# Side-chain changes in a minibinder for a bacterial Panacea domain protein

The target is a bacterial antitoxin SocA-like Panacea domain-containing protein.

Target sequence: MDILKLAYHIINEKNLPYLNHLKLQKLLYYIQSWHLVFRGQPLFEDYFEAWVHGPVARKVYAYIKTYVSANRWSKLKPDPEMGDNVQDTLDPEQMEIIEDVLQEYGDKTSYHLECLTHREKPWLEARGRLSETESCTNCIDNKTMLKYYTSLLDA

Starting binder sequence: SKKLSEKEVLKEVRKYVKQYKKVFKKSGGKHPLQILIDFIKPVRKLLKDNGKSPAFQKKALNLLYDSHRKLRASQ

The predicted pose of the binder on its target:
Amino acid sequence: MDILKLAYHIINEKNLPYLNHLKLQKLLYYIQSWHLVFRGQPLFEDYFEAWVHGPVARKVYAYIKTYVSANRWSKLKPDPEMGDNVQDTLDPEQMEIIEDVLQEYGDKTSYHLECLTHREKPWLEARGRLSETESCTNCIDNKTMLKYYTSLLDA
Amino acid sequence: SKKLSEKEVLKEVRKYVKQYKKVFKKSGGKHPLQILIDFIKPVRKLLKDNGKSPAFQKKALNLLYDSHRKLRASQ
């Protein structure tokens, strides 16, 4: 699945409150995480990096920085040339996972989502001994994401 | 012994599915992953405590997942 195609599907069609770049990145991260749990495979081939403000997919960051907005807190505007025909590439279960994630997390602020990811093992493990304020591009391990979010379903 | 049969375990799981449907409908679709987590945990414990095979556990848990899919489709 092309991560930009899904990113713009969310921007264009889901009408989420206060959708900025930071919030979009967290929603995409949770979609990947729960897709790993329910399907055993990543939805995106892209990895998330453990940035200061939480997980970031670099492909999405690069596109938005180049073509959309200079400010990561600005509300993202629809782009009708992006994000078409997502349903042609996803099966019904994948669409359900995406909707469940958006219903669970989509009403939270980008700051609330940042705080959640900062408490969770996948981001923390990728940070290692770095402080919360130190920059890095360390990849968050999909195996750790699978294990951690699966553990929320089981004891 | 003290362990429930597969038939008895499925009967208990169906009770959880009925309660899950009620809670999901009352929520208006909000926090669906938290609600699902809240019902999966006790079902997994029930299955584990009664020593059921991995194949049976998957079958029983699919009753909850299938119910979730049906509730989603009706929205």

All structures and effects on binding described here are computed predictions, not measurements.

1. Predicted binding after Lys41Asn + Lys48Phe is reduced. In the starting design, which is the first baseline, Lys41 on binder helix 2 rests against target Leu153, while Lys48 on the same helix has no steady partner. The variant cannot be placed reliably on the target, so the cause is unclear.

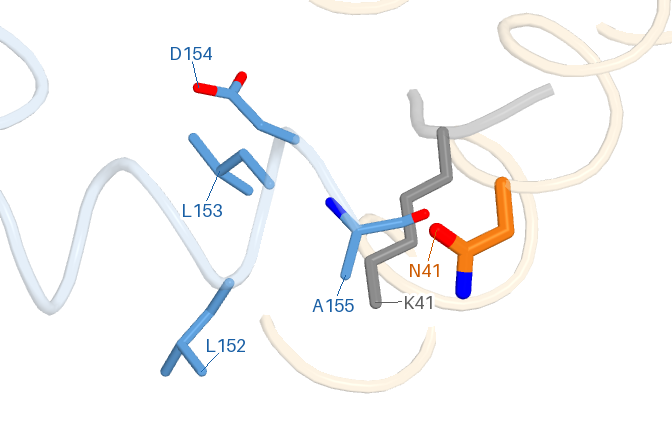
Lys41Asn near target Leu153, Asp154 and Ala155, with the old side chain gray, the new one orange and target residues blue. The close-ups each come from a single predicted structure, whose polar contacts are dashed; the text goes by what most predictions agree on, which may be fewer bonds.

2. In the prediction, His31Asn looks like a large improvement. His31, in the binder loop before helix 2, only grazes the target around Glu104. Asn31 lies against Glu104 and hydrogen-bonds to it, probably because its compact amide is a well-placed donor for the carboxylate. Binder Arg72 also gains a hydrogen bond to target Gln103. This variant becomes the baseline.

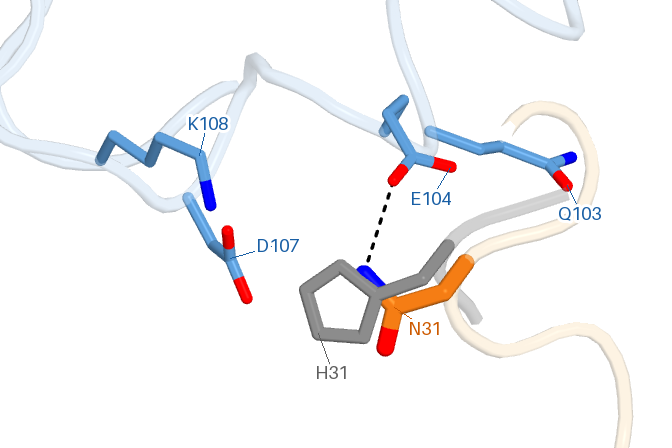
His31Asn with target Gln103, Glu104, Asp107 and Lys108.

3. Under Asn31Phe + Leu33Arg, predicted affinity moves sharply downward. Phenylalanine cannot supply the hydrogen bond to target Glu104, and arginine brings a charge to a helix 2 position that nestles against target Trp34, Phe38 and Val101. Either could be responsible, and no dependable complex emerges.

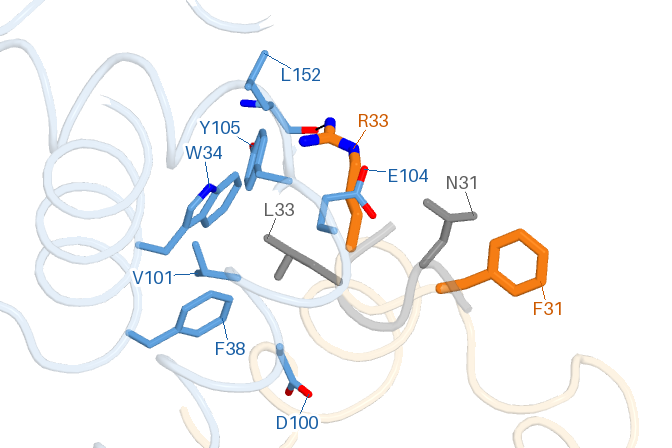
Asn31Phe + Leu33Arg near target Trp34, Phe38, Val101 and Glu104.

4. Applied to the baseline, Asp49Glu + His68Lys favors binding in the model. On binder helix 3, His68 touches target Glu96 and hydrogen-bonds to Asp100, whereas the longer, positively charged Lys68 forms salt bridges with both. Position 49 on helix 2 has no steady contact in either form, so the lysine is the likelier contributor, although it is not tested alone. Both changes are carried forward.

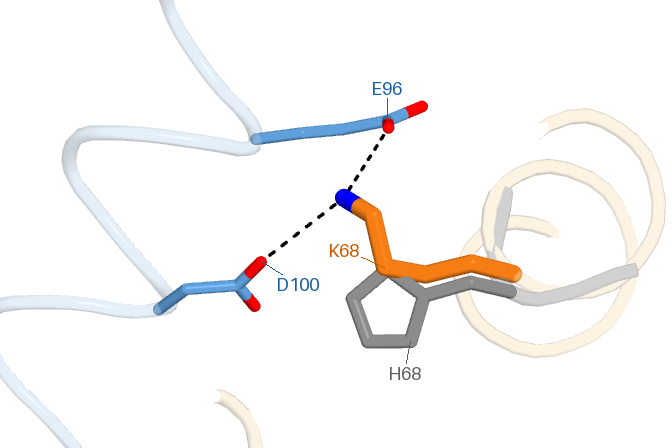
His68Lys with target Glu96 and Asp100.

5. If Asn31Asp + Arg69Lys is applied, binding is expected to go down. Asp31 still lies against target Glu104, but now sets one negative charge beside another. On helix 3, Lys69 scarcely reaches target Glu96, against which the arginine rests. Repulsion and looser packing may both contribute.

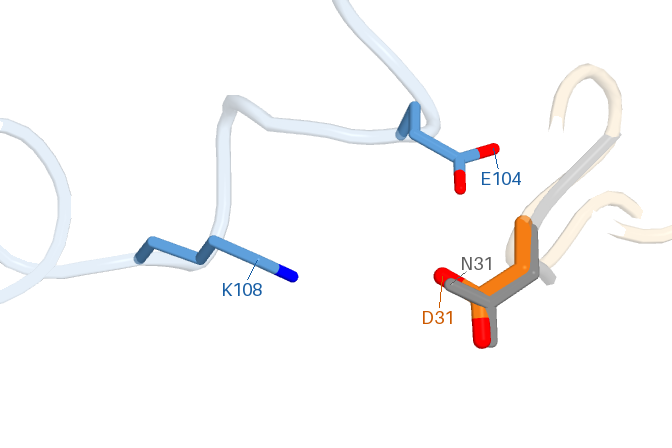
Asn31Asp with target Glu104 and Lys108.

6. Predicted binding after Gly29Thr + Arg72His is reduced. In the binder loop, Thr29 makes a backbone hydrogen bond to target Gln103, which glycine only brushes. On helix 3, His72 keeps contact with target Glu96, but trades arginine's salt bridge to Asp100 for a hydrogen bond and loses the bond to Gln103. These losses may outweigh the gain.

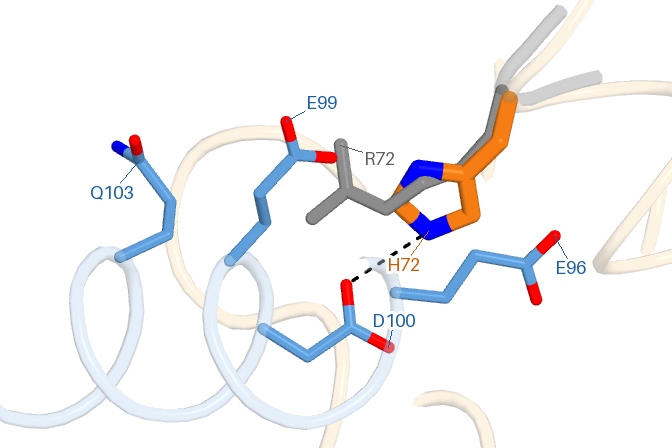
Arg72His with target Glu96, Glu99, Asp100 and Gln103.

7. The Ile40Leu + Arg72Tyr variant looks like an improvement in the model. On helix 2, Leu40 keeps isoleucine's contact with target Leu153 and also reaches Phe38. Tyr72 gives up arginine's salt bridge and its bond to target Gln103, but lies across Glu96, Glu99 and Asp100, hydrogen-bonding to the last. Binder Arg69 gains contact with target Pro92 and a salt bridge to Glu96, while binder Leu33 leaves Asp100 and Val101. Broader packing plausibly explains the gain, and both changes join the baseline.

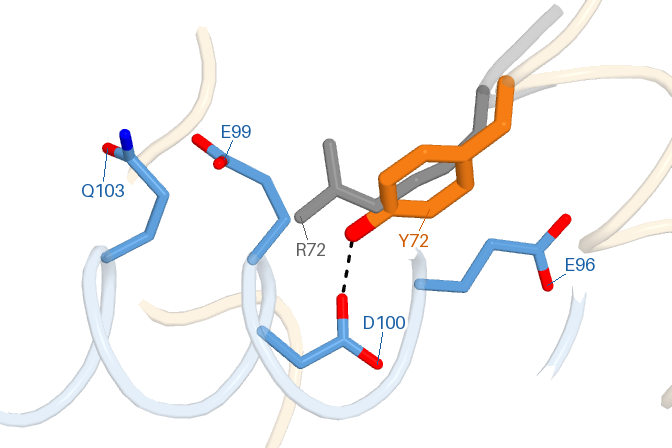
Arg72Tyr with target Glu96, Glu99, Asp100 and Gln103.

8. Under Arg69Tyr, computed affinity falls steeply. The ring still meets target Pro92 and Glu96, but contact with Glu93 and the salt bridge to Glu96 disappear. Binder Leu40 also parts from target Phe38. This acidic stretch appears to need the reach and charge of arginine at position 69.

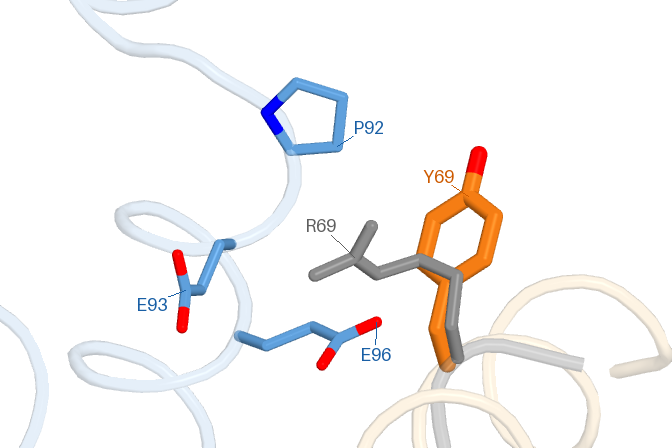
Arg69Tyr with target Pro92, Glu93 and Glu96.

9. Applied to the baseline, Arg44Met + Lys45Leu is predicted to disfavor binding. Arg44 on helix 2 rests on target Leu153 and forms a salt bridge with Asp154, whereas neutral Met44 only skims Leu153. Leu45 touches target Ala155 from a position that had no steady partner, apparently too little to compensate.

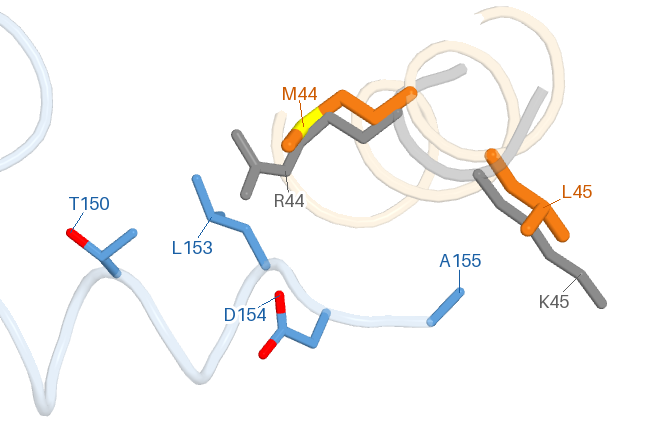
Arg44Met + Lys45Leu near target Leu153, Asp154 and Ala155.

10. If Leu36Met + Tyr72Pro is applied, modelled binding goes down. Met36 on helix 2 loses leucine's contact with target Phe38. Pro72 holds none of tyrosine's contacts and may also distort helix 3. Despite some new packing by binder Leu33 and Lys68, Leu40 leaves target Phe38 and Arg69 loses its salt bridge to Glu96, suggesting that both helices sit less well.

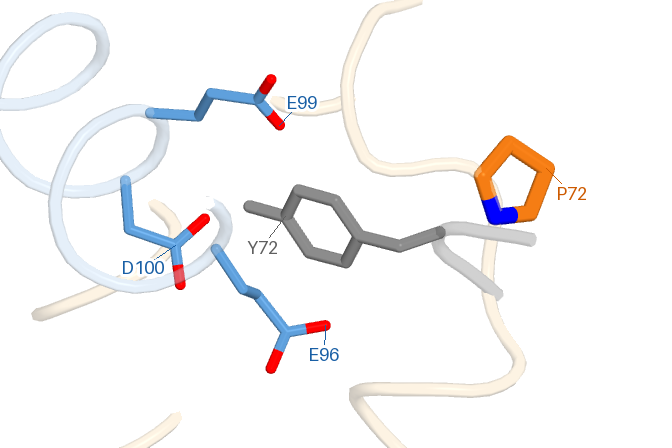
Tyr72Pro with target Glu96, Glu99 and Asp100.

11. Predicted binding after Pro32Gly + Leu40Val is greatly reduced. Pro32, at the start of helix 2, sits against target Asp100 and Gln103. Glycine replaces that packing with a backbone hydrogen bond to Gln103, and binder Asn31 and Leu33 lose their hydrogen bonds to target Glu104. The shorter Val40 reaches target Leu153 but not Phe38. Added flexibility and lost hydrophobic contact are both plausible causes.

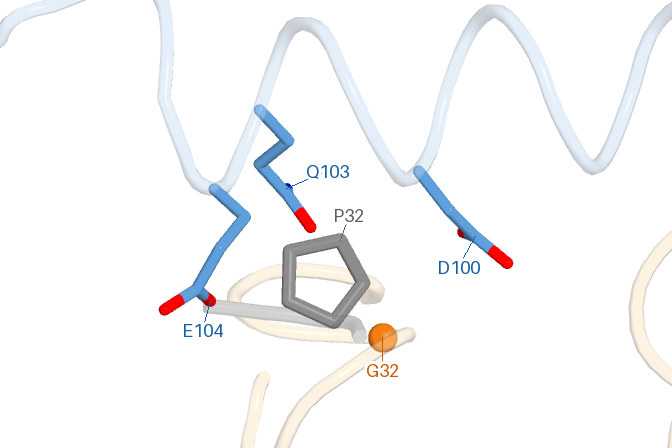
Pro32Gly with target Asp100, Gln103 and Glu104.

12. In the prediction, Leu40Met + Lys41Ile looks like a large step backward. Met40 retains target Phe38 and Leu153, while Ile41 keeps Leu153 and Ala155 but drops Asp154, which pairs with binder Lys48 instead. Farther away, binder Tyr65, Arg69 and Tyr72 lose contact with target Phe38, Pro92 and Glu99, respectively. The local contacts hardly explain so large a decline, and a shift of helix 3 may contribute.

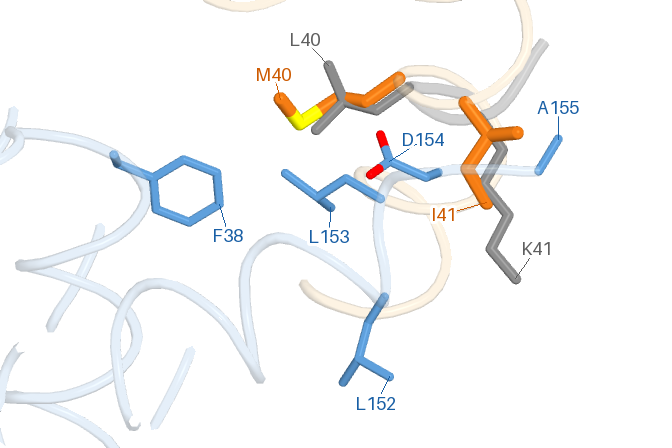
Leu40Met + Lys41Ile near target Phe38, Leu153, Asp154 and Ala155.

13. Under Leu36Ser, predicted affinity moves far downward. The small polar side chain abandons target Phe38 and hydrogen-bonds to Asp100, and the binder settles in a different orientation. Leucine's fit against the aromatic ring therefore seems to help position the whole binder.

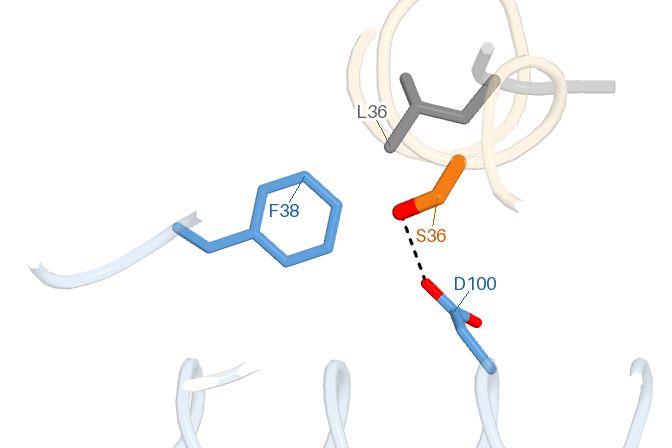
Leu36Ser with target Phe38 and Asp100.

14. Applied to the baseline, Lys68Thr strongly disfavors binding in the model. No trustworthy arrangement of the complex is found. Threonine is short and uncharged, so it cannot reproduce the salt bridges to target Glu96 and Asp100, which suggests that these anchor helix 3.

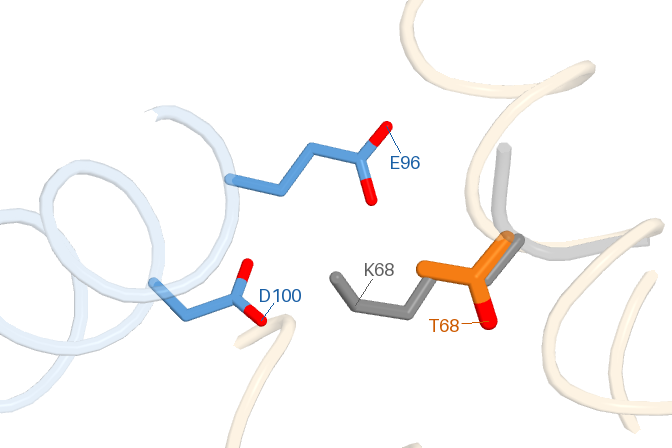
Lys68Thr laid onto the baseline's pose, with target Glu96 and Asp100.

15. If Tyr65Lys is applied, binding is expected to stay about flat. Tyr65 on helix 3 leans on target Phe38, whereas Lys65 forms a salt bridge with Glu93. The position seems able to serve either the hydrophobic or the acidic surface. The baseline keeps tyrosine.

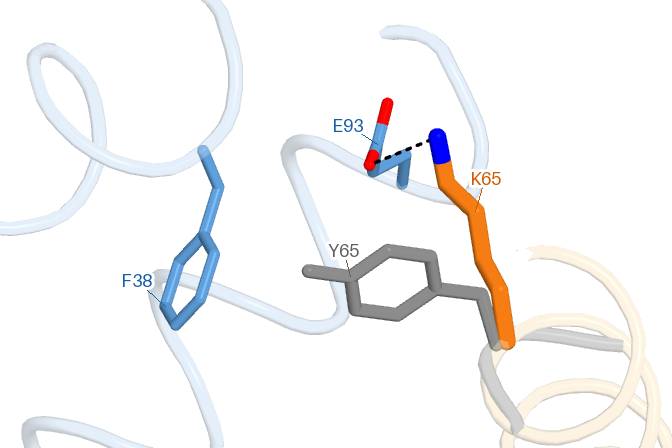
Tyr65Lys with target Phe38 and Glu93.

16. Predicted binding after Leu33Gly + Tyr65Lys is greatly reduced. The variant has no reliable placement on the target. Since Tyr65Lys alone is roughly neutral, suspicion falls on Leu33Gly, which removes the side chain lying against target Trp34, Phe38 and Glu104 and may loosen helix 2. With both changes, Phe38 may be left especially exposed.

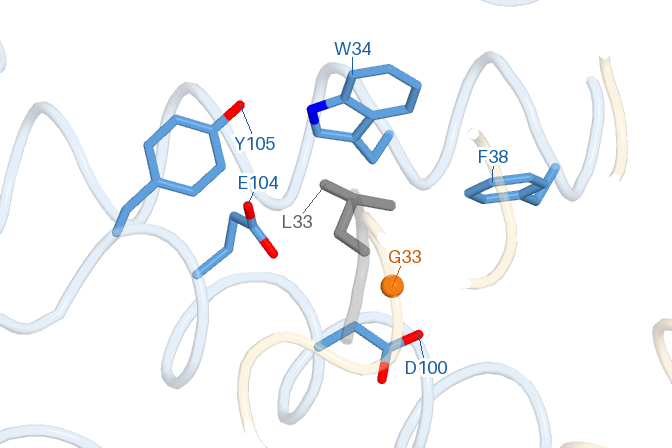
Leu33Gly laid onto the baseline's pose, near target Trp34, Phe38 and Glu104.

17. The Ile37Gln + Tyr65Gln variant looks like a large step backward in the model. Ile37 on helix 2 spans target Trp34 and Leu153, while polar Gln37 meets Leu152 and Leu153 but leaves the tryptophan. Gln65 finds no steady partner. Binder Leu40 also loses target Phe38, and Asn31 loses Glu104. Glutamines seem poorly suited to this hydrophobic patch, though their effects cannot be separated.

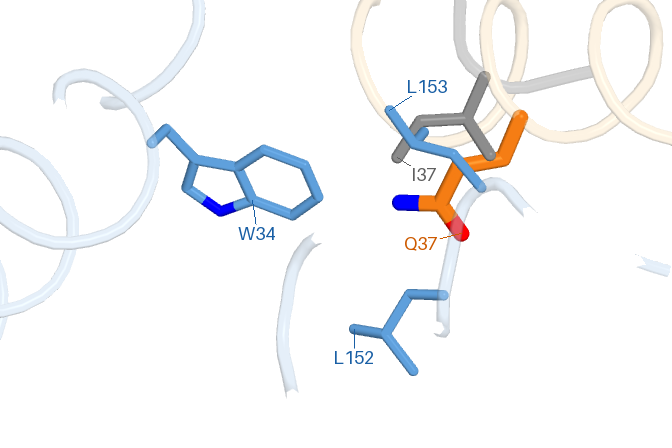
Ile37Gln with target Trp34, Leu152 and Leu153.

18. Under Gly29Tyr + Arg44Ile, computed affinity drops sharply. Tyr29, like glycine, only brushes target Gln103. Ile44 stays against target Leu153 but cannot pair with Asp154, a loss shared with Arg44Met. Binder Asn31 also loses its hydrogen bond to target Glu104, and Leu40 leaves Phe38, so the cost may extend beyond the salt bridge.

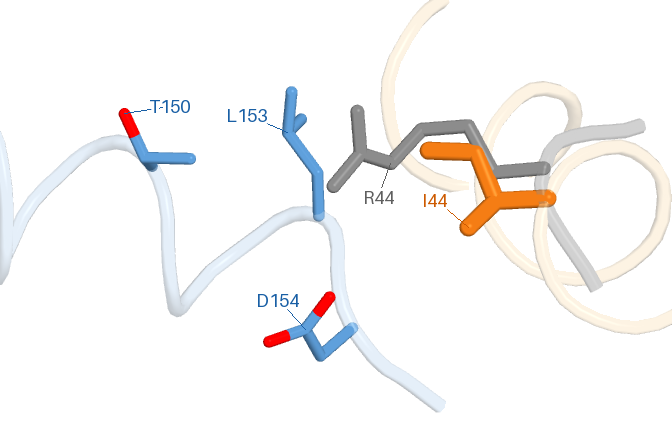
Arg44Ile with target Thr150, Leu153 and Asp154.

19. Applied to the baseline, Lys41Met + Arg69Lys is predicted to strongly disfavor binding. Met41 holds none of lysine's contacts with target Leu153, Asp154 and Ala155. Lys69 only grazes target Glu93 and Glu96 and forms no salt bridge, so charge alone seems insufficient there. Binder Asn31 and Ile37 also let go of target Glu104 and Trp34, respectively.

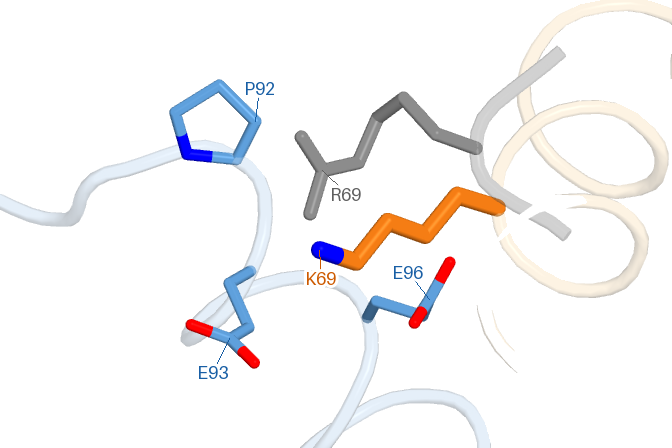
Arg69Lys with target Pro92, Glu93 and Glu96.

The best design is variant 7, which carries His31Asn + Ile40Leu + Asp49Glu + His68Lys + Arg72Tyr. Its interface is modelled with confidence, and it is predicted to bind far better than the starting design.

Final binder sequence: SKKLSEKEVLKEVRKYVKQYKKVFKKSGGKNPLQILIDFLKPVRKLLKENGKSPAFQKKALNLLYDSKRKLYASQ

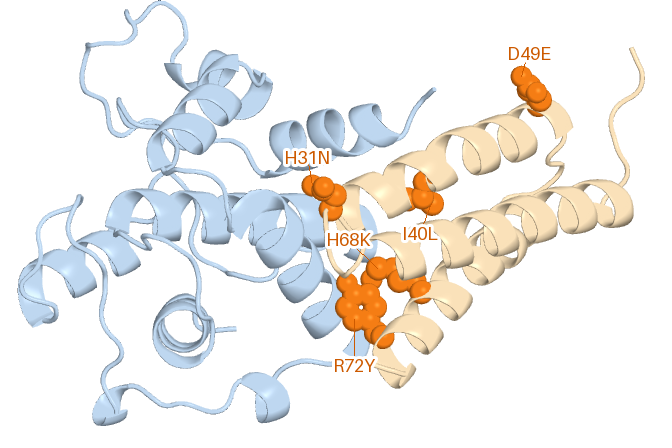
The final complex, with the target pale blue, the binder pale orange and side chains that differ from the start as orange spheres.

Against this target, the predictions favor a hydrophobic core with polar contacts around it. Binder Leu33, Leu36, Ile37 and Leu40 cover target Trp34, Phe38 and Leu153, and variants that shrink these side chains or make them polar fare poorly. Methionine, tried at positions 36 and 40 alongside other changes, shows no advantage. At one end of helix 2, the predictions favor a small neutral hydrogen-bond donor, Asn31, facing target Glu104, with rigid Pro32 beside it. Toward the other end they favor long basic side chains, Lys41 and Arg44, near target Asp154.

On helix 3, the favored residues match the target's acidic surface: Lys68 bridges Glu96 and Asp100, Arg69 reaches Glu93 and Glu96, and Tyr72 supplies broad packing with a hydrogen bond to Asp100. Binder position 65 accepts tyrosine or lysine. The predictions argue against placing a negative charge beside target Glu104, putting glycine or polar residues in the core, and removing the charge at binder positions 41, 44, 68 or 69.